Substitutions in a nanobody directed at a Bacteroidales histidine kinase

The target was this histidine kinase sequence from Bacteroidales: MVPFSCRERVQPFCQSDFRAFPANAGQEGTGKPEDKAELALYKAQIDPHFLFNTLNTLYGLVIQKSEKAESAFAQFADMVQYMYTHAKDDTVAVRDEIDYIGHYIDLQSLRLNRHTKVVWECETDDDTLRIPPMLLVTFVENAFKYGASSSKDCTIRIRMEIEEGALRFTTQNGIMKKRHEKEPAVGIENCRARLELLYPGRFTLTAREENSEYELNLTIRLK

The starting nanobody had the sequence: QVQLVESGGGSVQAGGSLRLSCAASGNTFRILIMGWFRQAPGKEREGVAALTASDGSTYYADSVKGRFTVSLDNAKNTVYLQMNSLKPEDTALYYCAAIVIIRSPNPPDNKVDFYWGQGTQVTVSA

Computed backbone of the complex, before any changes:
């Protein structure tokens, strides 16, 4: 197993410890009770690395006068709008998270070469069920981070099923990137902590590494 | 609409420091993310550093981590890039970019939009 090691400290100042503070580095400050701040942090995290690299890719499409540029910008704007609009919401409809994941995958595919294939499969009997925003995409991001390659053939598989109020979500990727000891705190333990807060006793989260493949399995009882 | 204007570029010797600024101006917008790209002669454009305005989270390219610091002055809508321990490999055209929300009098009409600056040259001599 390649664990997503996370020593995530949640607010009162978790993000502050994690990053340089702008102004003197004085972004500011904290002050909320730790459990509420922790939940807000997990809900509201925006990965500036992905966003800014995607913006660079889209700018390149405009310069190249690619016919994909307009639709790619629309998908990116929709995705950023989702983050902005729902950062403070406790839940969204599952279909909104599914749409977000689809946009994420499409934009990542603009950055990937022919060596990385992505399989996205989603089946649900009720896409109006509620789920915290940005919960599932975190696992998708990790699958791309470690499973994409510019030089080796590889496949990233993402499956989501909802049946009778039970969510099953899996990711599977080959291990294409050597993990460095400086690996970030974002990972399975951060996600587990969020799930413990939101679904105590109602989820399972496991990760397995076998034969140079990484597999993550999440189940949540939504009802 | 939003305009981004960079300043602070110039020439320095290796080991020196420079501070770039990028001021965003315009009507009724809010910055979500601001940051810096660079493009060296004959090379692909790459992201250098970025900062999320809402929570201060940052990104740095590995090649600049520990040497460069990005920061934002919310009152001035200005992002800065403090560049220390400069190397000849840092020679590039540096330009800023921003992801913003354009505010409408009717909030459901707020829109995400994207802007790029014209760039400022940084030259680091051996």

The site was largely helical. It comprised a hydrophobic face (target Pro48, Leu51, Phe52, Leu55, Phe73, Phe76, Ala77 and Val80) together with the more polar Asn56, Tyr59, Gln81 and Tyr84. The nanobody met it with all three CDRs and several framework residues, numbered here sequentially rather than by an antibody scheme. All structures and binding outcomes are predictions, with no experimental measurements behind them. Each variant was compared with its parent, the best design up to that point.

1. T52I/R103P was likely detrimental to binding relative to the parent. In CDR2, binder Thr52 had only grazed target Ile46 and Pro48, while binder Arg103 in CDR3 had no stable partner. The variant could not be placed reliably on the target, so contacts offered no explanation, although proline may have constrained CDR3 unfavorably.

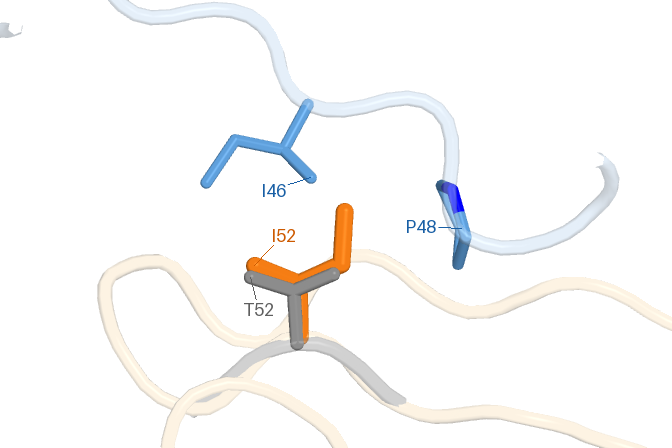
T52I overlaid on the parent's pose near target Ile46 and Pro48, with the old side chain gray, the new one orange and target residues blue. Here and below, any dashes link polar atoms that lie close in one sampled model; the description keeps to bonds found in a majority of the models.

2. With R30K/S57I/F114Y adopted, the binder was predicted to hold the target far more loosely. Binder Arg30 (CDR1) had hydrogen-bonded to target Tyr84, and binder Ser57 (CDR2) had brushed target Pro48. Binder Phe114 (CDR3) had nestled among target Leu55, Phe73, Phe76 and Ala77, a nonpolar setting that may accept a hydroxyl poorly. No dependable pose emerged, and the three effects could not be separated.

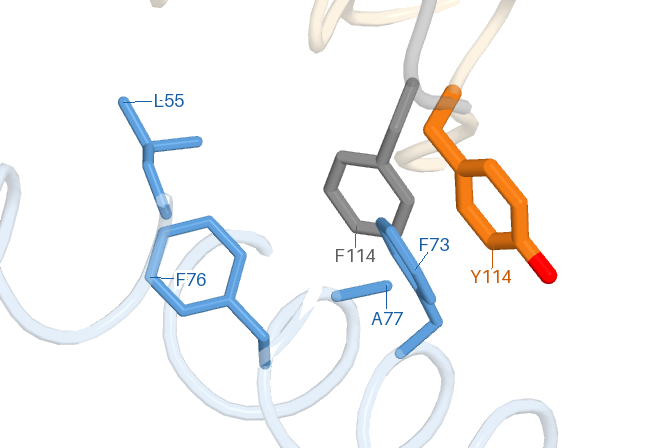
F114Y beside target Leu55, Phe73, Phe76 and Ala77.

3. In the R30Y variant, predicted recognition of the target was better. Binder residue 30 gave up its hydrogen bond and packing with target Tyr84 and lay against target Glu38 instead. As the pose shifted, binder Ile33 left target Phe52, and the backbone hydrogen bond between binder Asn110 and target Gln81 disappeared. The gain belonged to this single substitution, though the contacts did not readily explain it. R30Y became the parent.

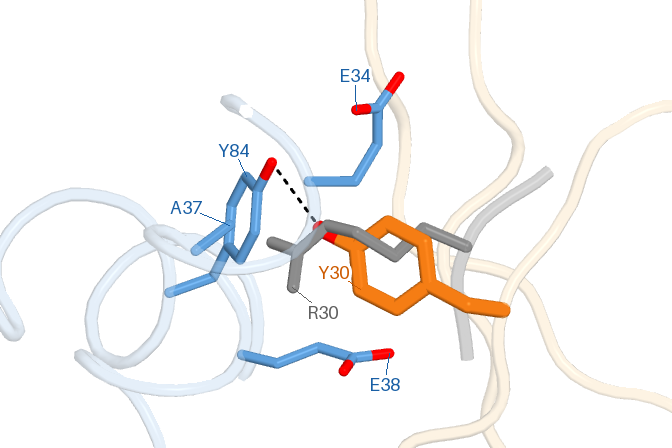
R30Y with target Glu34, Ala37, Glu38 and Tyr84.

4. In the computational screen, I33F/T52Y was predicted to strengthen binding. In CDR1, binder Ile33 had touched only target Leu51, whereas phenylalanine also reached Pro48 and Leu55. Binder Tyr52 turned a marginal contact into packing against target Gln45, Pro48 and Leu51, with a hydrogen bond to the Ile46 backbone. The two rings plausibly covered this end of the site better than the smaller side chains had, although the pose shifted and peripheral contacts were both made and broken. Both substitutions were carried forward.

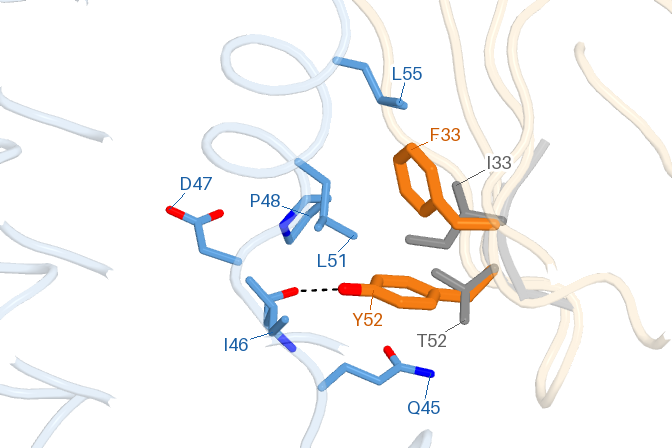
I33F/T52Y near target Gln45, Ile46, Pro48, Leu51 and Leu55, with the parent overlaid on the new pose.

5. In silico, the affinity of F33A/D55W/R103L declined steeply relative to the parent. The binder took up a different pose, in which Ala33 touched target Phe52 in place of Pro48, Leu51 and Leu55. In CDR2, binder Asp55 had skimmed target Gln45, but tryptophan lay against target Phe21; binder residue 103 remained unengaged. Removing the ring at 33 was a plausible cause, though it was not tested alone.

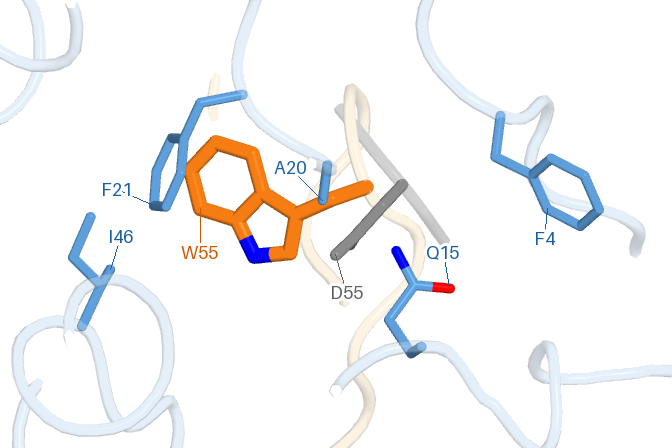
D55W with target Phe4, Gln15, Phe21 and Ile46, the parent being overlaid on the new pose.

6. P108F/V112D, both in CDR3, gave what was likely a much poorer binder than the parent. Binder Pro108 had made no lasting contact, but binder Val112 had rested on target Ala77, Val80 and Gln81. The variant had no trustworthy pose. A carboxylate would be costly to bury on this largely nonpolar patch, and losing the proline may also have loosened the loop.

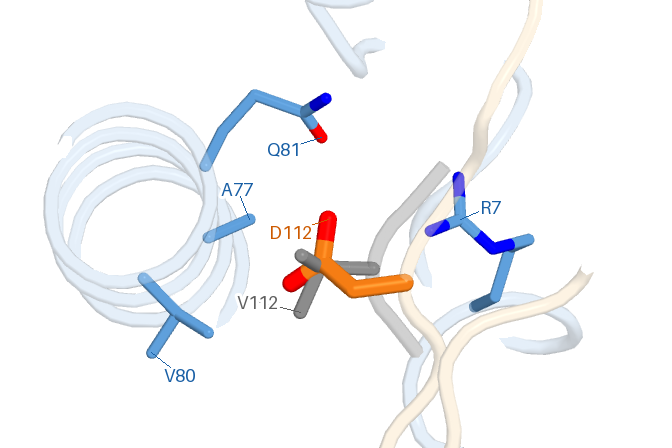
V112D overlaid on the parent's pose near target Ala77, Val80 and Gln81.

7. P107L/K111W was likely neutral for binding. In CDR3, binder Leu107 reached target Gln15, where proline had touched nothing, while binder Trp111 lost the lysine's faint contact with target Gln81. The pose shifted and brought binder Tyr30 onto target Tyr84. Added hydrophobic bulk at these peripheral positions apparently offered no net benefit, and the parent was retained.

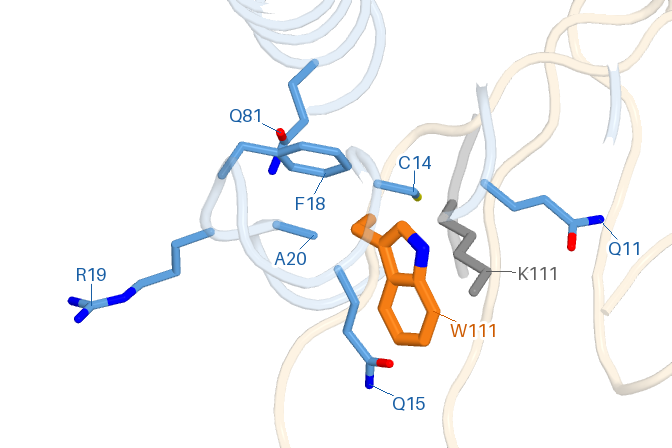
K111W with target Gln15, Phe18, Arg19 and Gln81.

8. Once S54I/Y115R was introduced, the binder was expected to bind more loosely. Binder Ser54 (CDR2) had hydrogen-bonded to target Gln45; isoleucine, lacking the hydroxyl, packed against target Leu39 instead. Binder residue 115 (CDR3) had no consistent contact in either form. In the shifted pose, binder Tyr52 and Asp55 met target Lys43, but Tyr52 left target Gln45 and framework Trp116 left target Leu55. The new contacts seemingly failed to compensate.

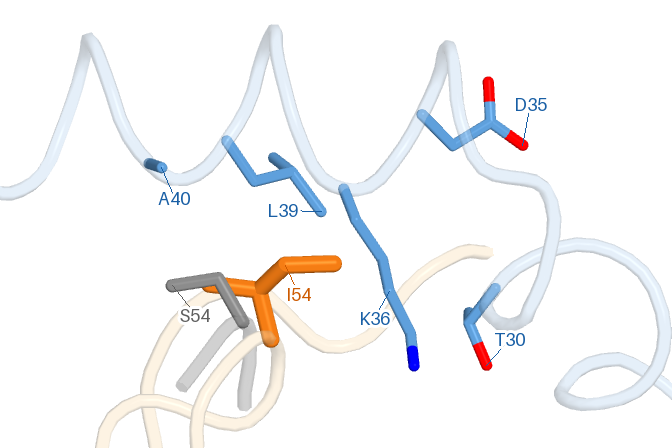
S54I near target Lys36, Leu39 and Ala40, with the parent overlaid on the new pose.

9. In the Y59I/N110V variant, modelled recognition improved. Binder Tyr59 (CDR2) had touched only target Pro48, whereas isoleucine also engaged His49 and Phe52. Binder Asn110 (CDR3) had been at the fringe of target Gln81 and Tyr84; valine packed against Tyr84 and formed a backbone hydrogen bond to Gln81. With the accompanying shift, binder Tyr30, Leu32 and Trp116 gained target Tyr84, Met83 and Phe73, respectively. Compact, branched side chains may have allowed closer seating at both ends of the site. The pair entered the parent.

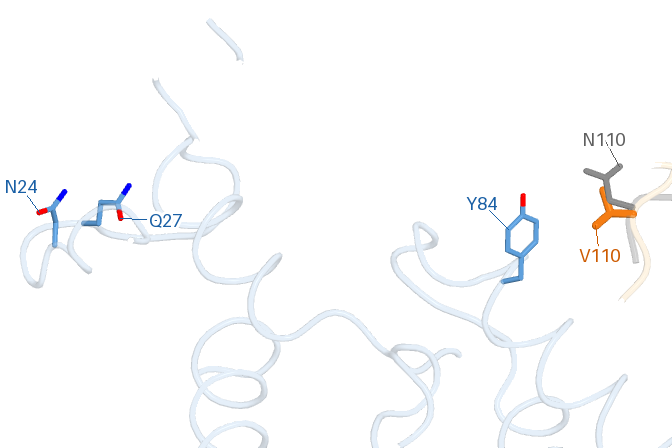
N110V with target Asn24, Gln27 and Tyr84.

10. The CDR1 substitutions Y30E/L32F/M34A were predicted to strengthen binding. Binder Glu30 kept the packing against target Tyr84 and added a hydrogen bond, as suits a carboxylate beside a phenolic hydroxyl. Binder Phe32 extended the leucine's contact with target Met83 to Val80 and Tyr84, and binder Arg103 also settled against Tyr84. Residue 34 of the binder stayed out of the interface. Fuller enclosure of target Tyr84 probably contributed, though no substitution could be credited individually. This variant became the parent.

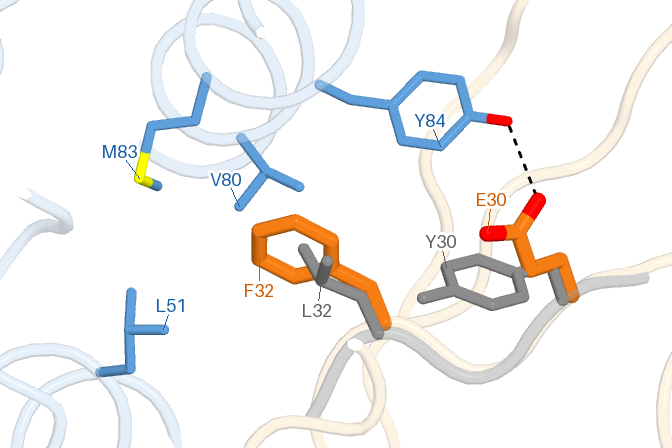
Y30E/L32F with target Leu51, Val80, Met83 and Tyr84.

11. In silico, the affinity of I101L/F114Y fell below that of the parent. Binder Leu101 (CDR3) touched target Tyr84, as isoleucine had. Binder Tyr114 kept target Leu55 and Phe73 but exchanged Phe76 and Ala77 for Leu58. The pose shifted, and binder Glu30 and Phe32 both lost target Tyr84. These conservative substitutions therefore appeared to disturb the fit well beyond their own positions.

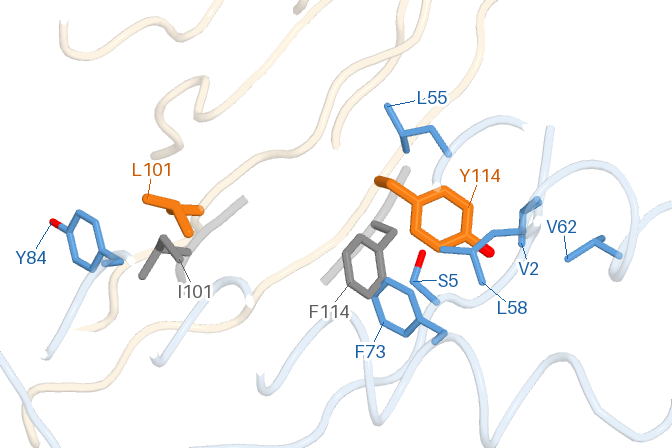
I101L/F114Y with target Leu55, Leu58, Phe73 and Tyr84.

12. V112L/D113S in CDR3 likely made a far weaker binder than the parent. Binder Leu112 retained target Val80 and Gln81 but lost Ala77, and binder residue 113 had no regular partner before or after. In the shifted pose, binder Glu30, Arg103 and Val110 no longer packed against target Tyr84. Together with variant 6, this suggested a preference for valine's size and nonpolar character at 112, although neither variant isolated that position.

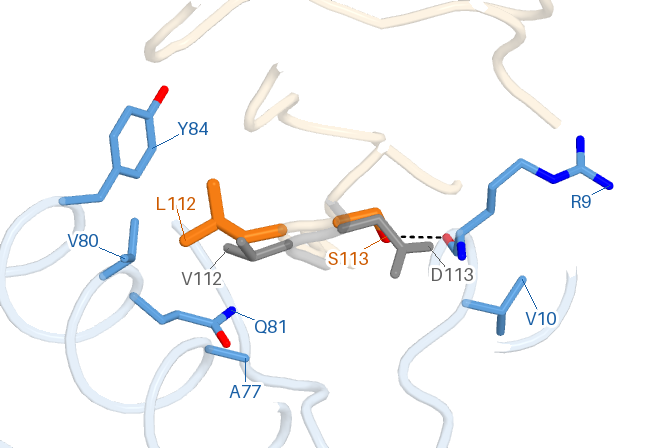
V112L/D113S near target Ala77, Val80, Gln81 and Tyr84, with the parent overlaid on the new pose.

13. I59P/I101F/F114M was likely to be strongly detrimental to binding. Binder Pro59 kept only target Pro48, abandoning His49 and Phe52, and binder Met114 lost target Ala77. Binder Phe101 added target Val80 to its Tyr84 contact, but binder Glu30 and Phe32 again parted from Tyr84. The larger ring may have crowded them, while proline, with no backbone amide hydrogen, may have disturbed its strand.

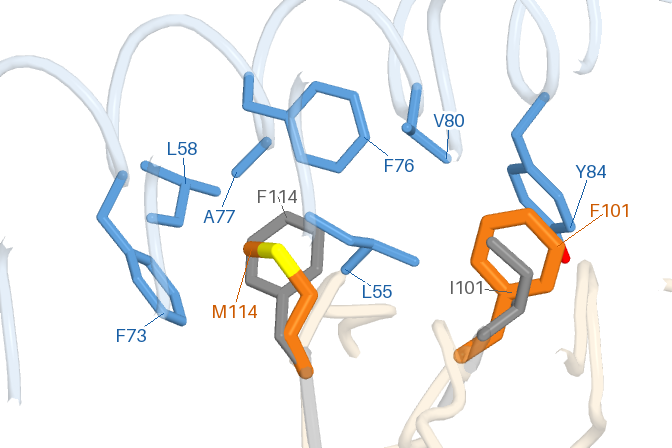
I101F/F114M with target Leu55, Phe73, Phe76, Ala77, Val80 and Tyr84.

14. With A50V in place, the binder was predicted to bind much more loosely. Like alanine, valine at this CDR2 position packed against target Phe52, but the pose shifted and binder Ile59 lost its own contact with that ring. Because this was a single substitution, the result suggested that there was little room here for additional methyl groups.

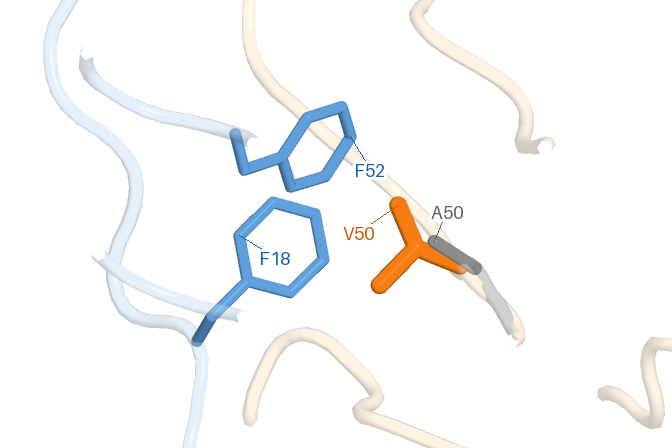
A50V with target Phe18 and Phe52, the parent being overlaid on the new pose.

The best design overall was variant 10, which carried R30E/L32F/I33F/M34A/T52Y/Y59I/N110V. It had a confidently modelled interface and was predicted to bind far better than the starting nanobody.

Its sequence was: QVQLVESGGGSVQAGGSLRLSCAASGNTFEIFFAGWFRQAPGKEREGVAALYASDGSTIYADSVKGRFTVSLDNAKNTVYLQMNSLKPEDTALYYCAAIVIIRSPNPPDVKVDFYWGQGTQVTVSA

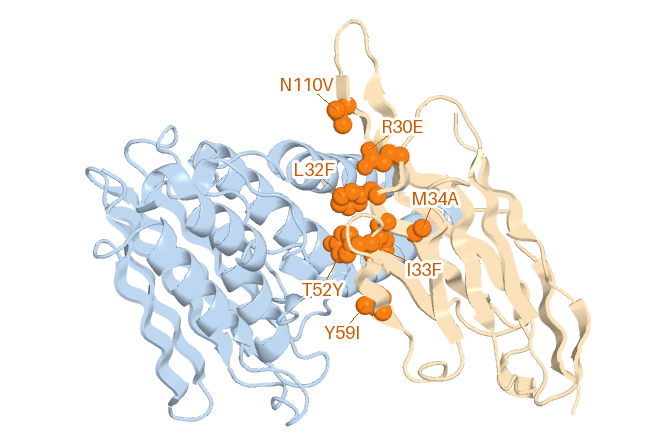
The final complex, with the target pale blue, the binder pale orange and side chains differing from the start shown as orange spheres.

Taken together, the predictions favored closely fitted hydrophobic side chains with a few well-placed hydrogen bonds. Around target Pro48, Leu51 and Phe52, they favored aromatic residues at binder positions 33 and 52, isoleucine at 59 and a small alanine at 50. Binder Ile99, Val112 and Phe114 covered the patch from target Leu55 to Val80. Target Tyr84 was best surrounded by binder Phe32, Ile101 and Val110, with hydrogen bonds from Glu30 and Arg103. Framework Phe37, Arg45, Tyr95 and Trp116, which were never varied, completed the interface around target Asn56 and Tyr59.

The clearest substitution to avoid was valine at binder position 50. Variants with alanine at 33, isoleucine at 54, proline at 59, aspartate or leucine at 112, or replacements for Ile101 or Phe114 were also disfavored in the predictions, although each of these changes was examined only in combination with others.